User: What is the target, and where does the binder sit on it?

Expert: The target is RPABC3 from Perkinsus, a subunit shared by DNA-directed RNA polymerases I, II and III. The site consists mostly of strands and adjoining loops, with hydrophobic patches among charged side chains.

User: The binder is a 65-residue minibinder.

Target sequence: MSAIFDDMFDVKNIDDEKFDRVSRIKAQSHTYNAEIEVDINTEIYPIGDSDTLRIAIASAADANEGYQGEAAQPAIIDDYEYAMYGKVYKKMNKTVGTETVASRTIIYVSFGGLLMKLEAQRSDVDEAIRLDDRLYLLIRKVY

Starting binder: HVEFKKVEYYITEKSADNLIKGYKEEMKEYGFDEYPTDYTDEEWKELFLAGPAEMMISEEYLKNQ

Structure prediction before any mutation:
């Protein structure tokens, strides 16, 4: 299994008032082609205002779940420090400026109630991430 | 292969209330209906409080903290 999406993000905002032991992290991709807002268990995985994060999204297709076990875990997880398993519950397209055809896509994912909003270029994510898809969110720090 | 520890997190009712409020505000900015579309606030709370968020953390990372 390979990453559907893989980019470097600069942390822009950390809100730790909504959850106990969890923070809502807003981050902007280095390439300016993605924005992410995600709930992270920062008690076990602290994230700072000056951190740069490598963030990847990997598909967790249902076929892997039919053969559950450590062997079903994607190998890409080994390159990262923190992972969450979730399901896409909403997807929408967004038009920018005076466009007549949407160039951006917004993906909403729930990781058992912790939420993610990913806004990215439609060409990067629209075909790869579909409503009701199951996926892993993978994070490591970049030093 | 890297060893990972599995961690469960259950959202509190207070956190669920804050999440619902914030998400509704964001959806209104985009012109969408309430999130999720047909859920009442009570159904929203039940969804968030029903199961754990599960995450995995590298044991090597934890050792280095």

What kind of evidence is there for its variants?

Expert: All structures and binding outcomes here come from computation, with no measurement behind them.

User: What happens to binding when the binder carries M55I?

Expert: Binding is predicted to improve, and M55I is carried forward. In the binder's second strand, both side chains touch target N41, Y82 and M84. Since the partners are the same, the gain may come from isoleucine's stiffer, beta-branched shape, which suits a strand.

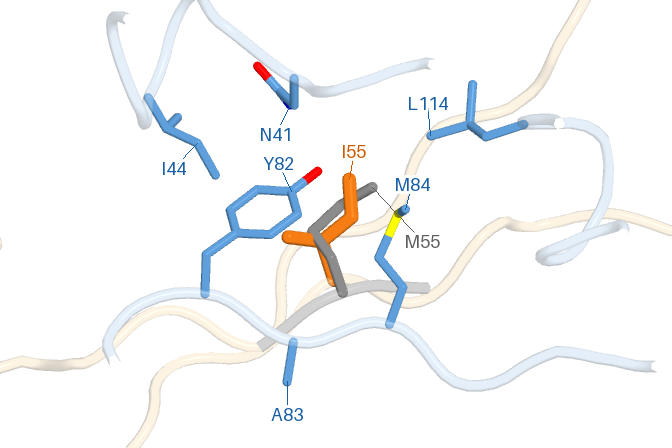
M55I is shown with the old side chain gray, the new one orange and target residues blue, including N41, Y82 and M84. Dashes in these pictures mark polar contacts in a single prediction; only those that persist from model to model count as bonds in the text.

User: Does P52Y weaken binding?

Expert: Yes, the prediction is that it does. Proline and tyrosine both only graze target G112 from this binder loop. Elsewhere, binder A53 loses target G112 and binder Y23 loses target K90 and Y108, so proline may help by holding the loop's shape.

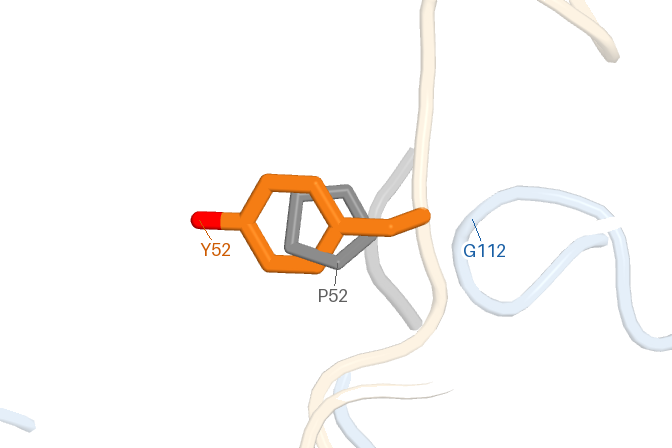
P52Y is shown beside target G112.

User: Y9K would impair recognition of the target. True?

Expert: True, predicted recognition is severely impaired. Y9, in the binder's first strand, hydrogen-bonds to the backbone of target D20 and lies against R21, V22 and L114. The lysine variant cannot be placed reliably, so its contacts are unknown.

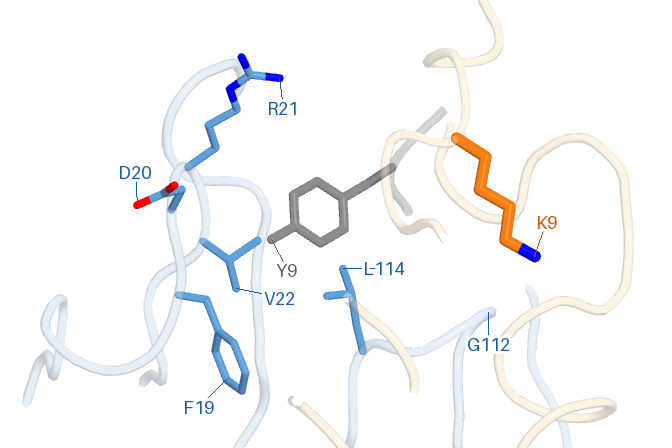
Y9K is shown with target D20, R21, V22 and L114.

User: Is it correct that Y61M outperforms the best design so far?

Expert: No, it is predicted to underperform. Methionine in the binder's third helix still meets target Y45 and E81, although binder S58 no longer rests against the latter. An aromatic ring may fit this surface better than a flexible chain.

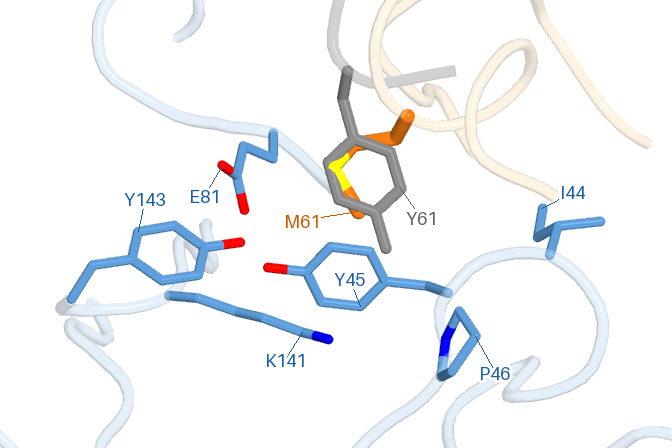
Y61M is shown near target I44, Y45 and E81.

User: Imagine the best design so far with only G22E added. How would its affinity compare?

Expert: Predicted affinity is higher, so G22E joins M55I. Glycine in the binder's first helix has no lasting target contact, whereas glutamate forms salt bridges with target K18 and R24. Binder G51 also gains a backbone hydrogen bond to target G112. Matching the basic patch with an acid is the likely benefit.

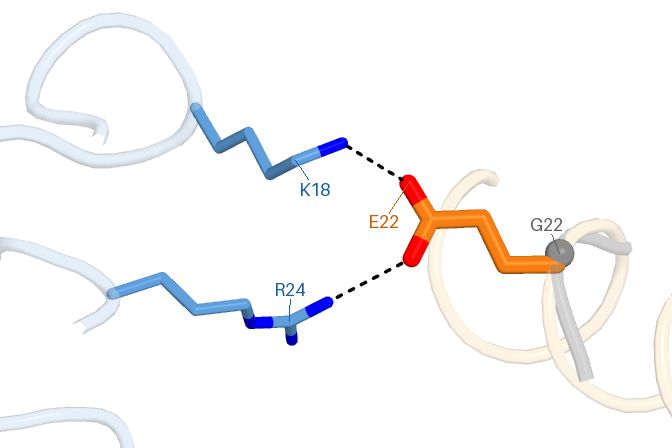
G22E is shown with target K18 and R24.

User: How does binding respond to L19F?

Expert: It is expected to deteriorate. Leucine in the binder's first helix nestles against target F19 and L115. Phenylalanine keeps target L115 but trades F19 for Y89, and binder G51 loses its backbone hydrogen bond. The ring may be too bulky for leucine's spot.

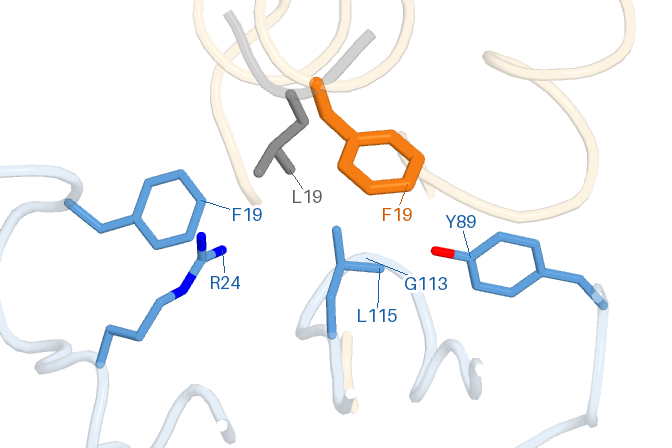
L19F is shown among target F19, Y89 and L115.

User: Does I55A weaken binding?

Expert: Yes, predicted binding drops sharply. Of isoleucine's target partners, N41, Y82 and M84, alanine reaches only Y82. Methionine and isoleucine both span all three, which suggests that this strand position needs enough hydrophobic volume to fill the space.

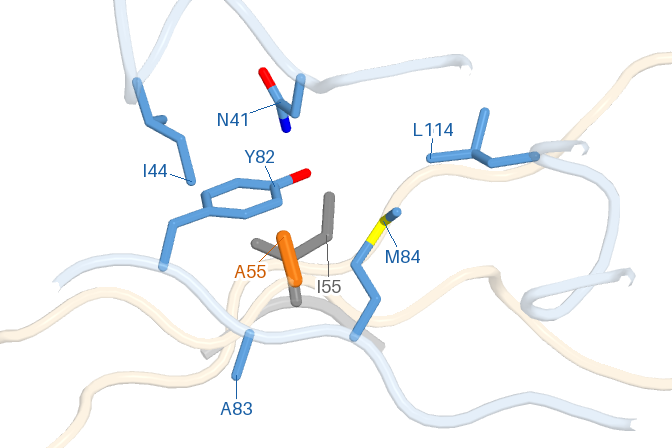
I55A is shown with target N41, Y82 and M84.

User: Is it true that Y9L would impair recognition?

Expert: True, modelled recognition suffers greatly. Leucine retains target L114 but gives up R21, V22 and the hydrogen bond to D20. Taken with Y9K, this suggests that tyrosine's combination of ring and hydroxyl is hard to replace.

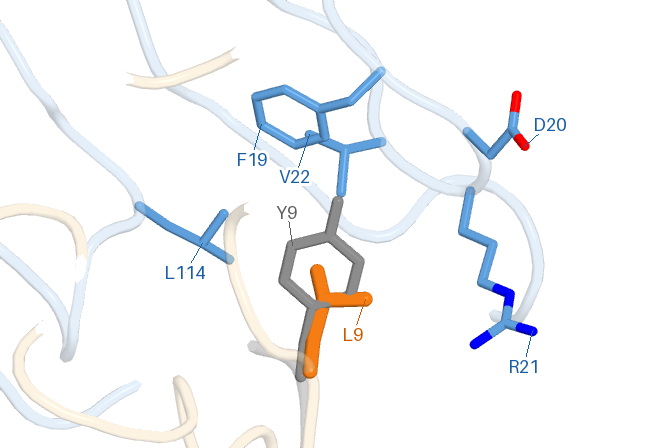
Y9L is shown with target D20, R21, V22 and L114.

User: Does the Y61K variant outperform the best design so far?

Expert: No, it is predicted to fall far behind. Lysine makes a salt bridge with target E81 and a hydrogen bond to target Y143, but loses target Y45. Methionine keeps that contact and costs less, so the new polar bonds seem a poor exchange for it.

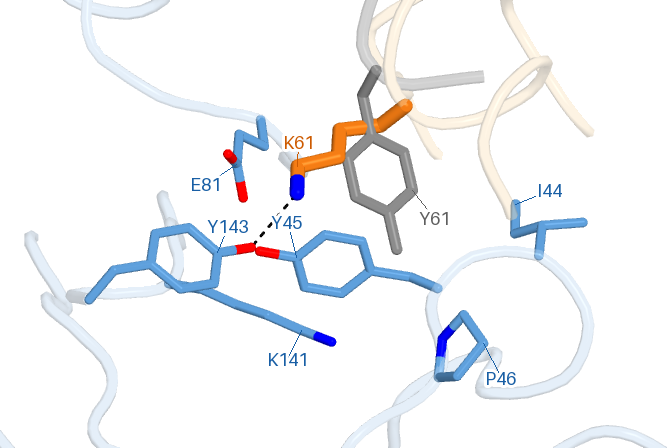
Y61K is shown with target Y45, E81 and Y143.

User: Suppose V7A is the only difference. How would affinity compare?

Expert: Computed affinity is much lower. Valine in the binder's first strand presses against target I44, which alanine hardly reaches. Backbone hydrogen bonds from binder F48 and G51 to target G113 and G112 also disappear, so this small hydrophobic contact may steady the wider interface.

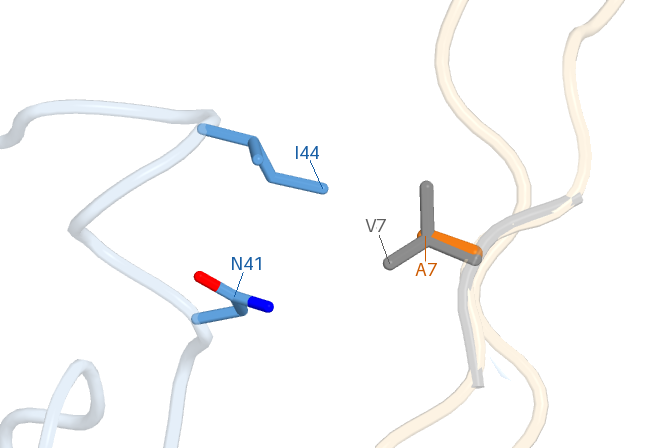
V7A is shown beside target N41 and I44.

User: What happens to binding with L19G?

Expert: It is predicted to deteriorate badly. Leucine's contacts with target F19 and L115 vanish, and glycine makes no stable ones of its own. Glycine can also loosen a helix. Alongside L19F, this points to a medium-sized aliphatic side chain as the better fit.

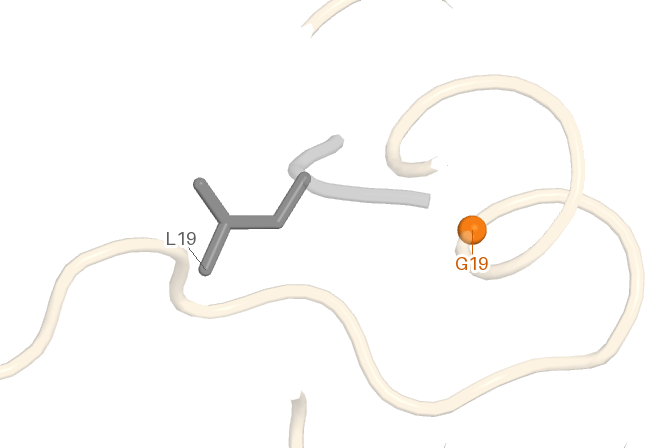
L19G is shown with the old binder laid onto the new pose and no target residue close enough to draw.

User: Does L49T weaken binding?

Expert: Yes, and the predicted loss is large. Leucine in the binder's second helix only brushes target G112, G113 and L115, and threonine has no consistent contact. Such light contacts do not explain the size of the loss. The effect may be indirect, since binder E22 also loses its salt bridge to target R24.

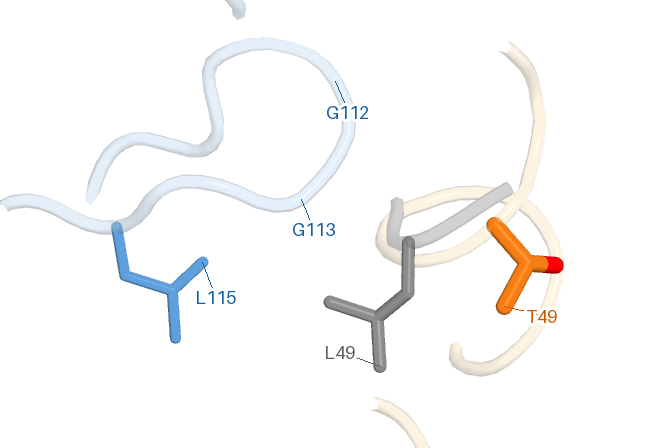
L49T is shown near target G112, G113 and L115.

User: W44L would impair recognition. True?

Expert: Not true; recognition is predicted to improve, making M55I/G22E/W44L the best design so far. Both side chains meet target Y89 from the binder's second helix. With leucine, binder Y39 gains hydrogen bonds to target K87 and D132, and binder L47 reaches target Y89, though binder F48 loses backbone hydrogen bonds. The smaller residue may let its neighbours settle more favorably.

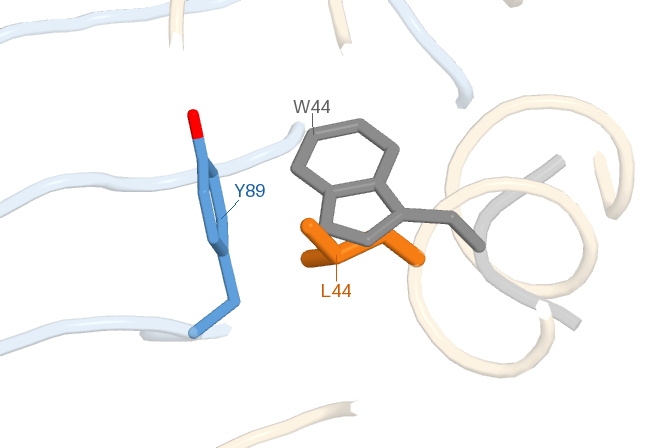
W44L is shown beside target Y89.

User: Is it correct to say that Y30D outperforms that design?

Expert: No, it underperforms in the prediction. Tyrosine in the binder's first helix covers target M92 and I106, while aspartate holds no contact. A short, charged side chain is probably ill suited to that hydrophobic patch.

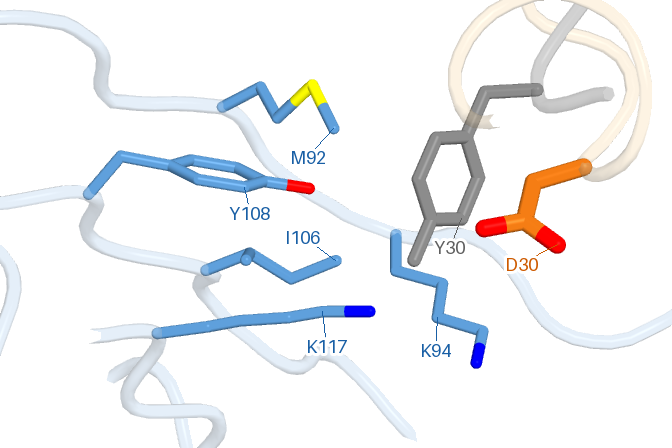
Y30D is shown near target M92, K94 and I106.

User: Imagine adding only E26F. How would affinity compare?

Expert: Expected affinity is far lower. Glutamate in the binder's first helix hydrogen-bonds to target Y108 and forms a salt bridge with target K117. Phenylalanine touches both but can make neither bond. Binder Y23 and Y30 lose contacts too, suggesting that the ring disturbs this face of the helix.

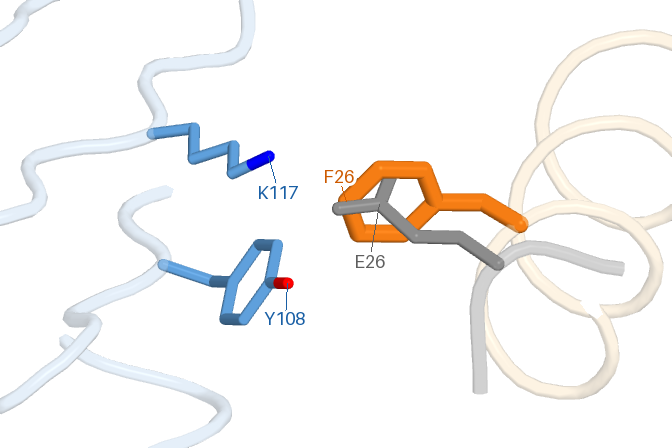
E26F is shown with target Y108 and K117.

User: What happens to binding when the binder carries L47F?

Expert: Predicted binding deteriorates steeply. Leucine in the binder's second helix sits against target Y89 and S110. Phenylalanine keeps both and adds target K87, but binder Y39 loses its hydrogen bond to that lysine. The larger ring may crowd out a useful polar interaction.

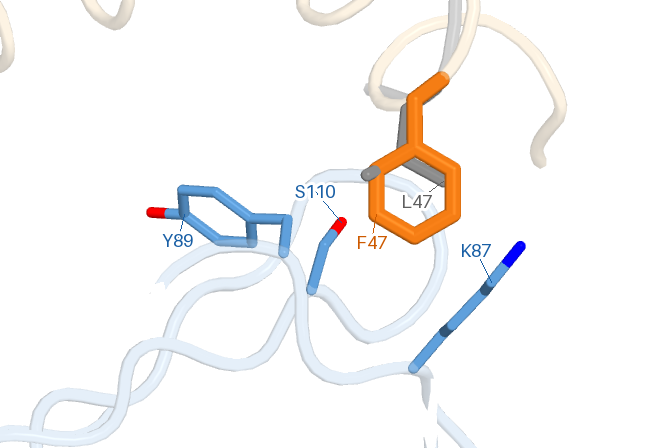
L47F is shown with target K87, Y89 and S110.

User: Does the F4D mutation weaken binding?

Expert: Yes, by a wide predicted margin. Phenylalanine in the binder's first strand rests on target I77, and aspartate finds no stable partner. Binder K5 and E8 gain contacts, but binder V7 loses target I44 and binder Y9 loses its hydrogen bond to target D20. The strand appears to shift without its hydrophobic anchor.

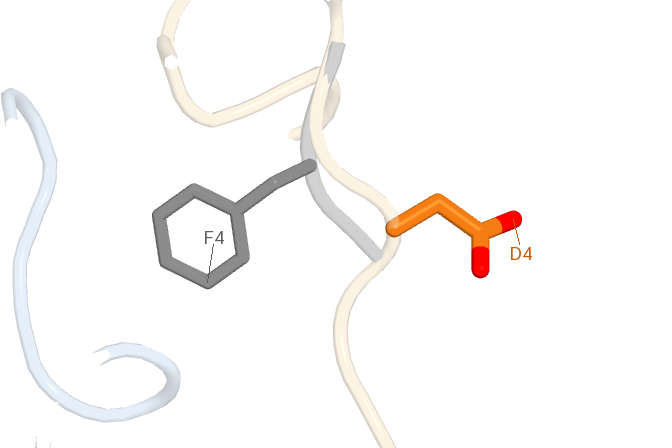
F4D is shown with the old binder overlaid on the new pose and no target residue near enough to draw.

User: L44Y would impair recognition. Is that true?

Expert: True, recognition is predicted to be much poorer. Tyrosine touches target Y89 as leucine does, but binder Y39 loses its hydrogen bond to target K87. That bond is also absent with tryptophan here, so aromatic bulk may interfere with it.

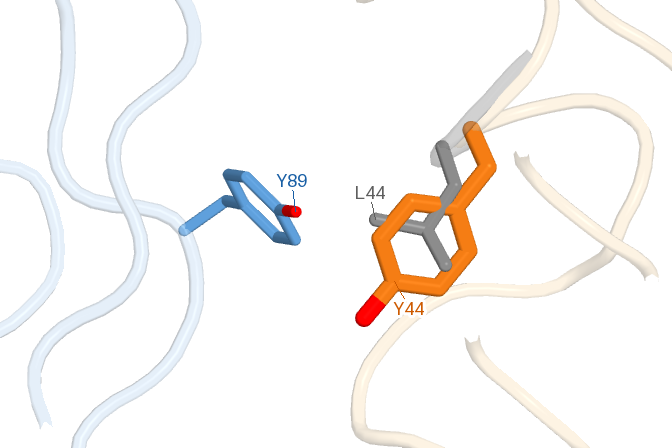
L44Y is shown beside target Y89.

User: Which design comes out best overall?

Expert: The M55I/G22E/W44L variant, which is predicted to bind far better than the start and has a confidently modelled interface.

Its sequence: HVEFKKVEYYITEKSADNLIKEYKEEMKEYGFDEYPTDYTDEELKELFLAGPAEIMISEEYLKNQ

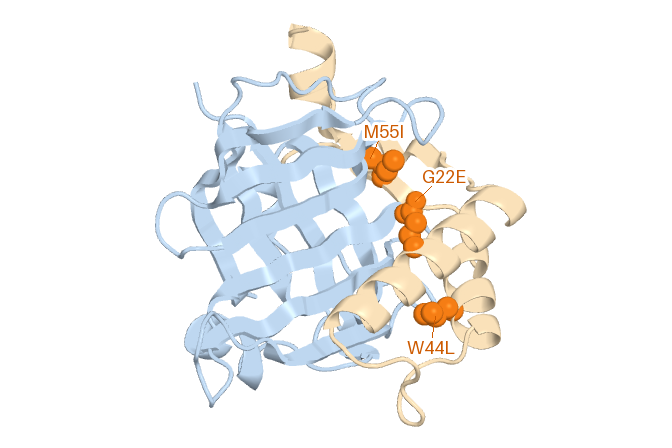
The whole complex is shown with the target pale blue, the binder pale orange and the M55I/G22E/W44L side chains as orange spheres.

User: What does this target want from a binder?

Expert: The predictions favor well-fitted hydrophobic side chains supported by specific polar bonds. On the binder's strands, that means F4 against target I77, V7 against target I44, I55 against target Y82 and M84, and Y9 bonded to the backbone of target D20. On its helices, they favor tyrosines at 30 and 61 for target M92 and Y45 respectively, leucine at 19 for target F19 and L115, and leucines at 44 and 47 for target Y89. Glutamates at binder positions 22 and 26 complement target K18, R24 and K117.

They disfavor shrinking the hydrophobic anchors, replacing the aromatic ones with charges, or putting aromatic rings at binder positions 19, 26, 44 and 47. They also favor keeping binder L49 and P52, even though both make little direct contact with the target.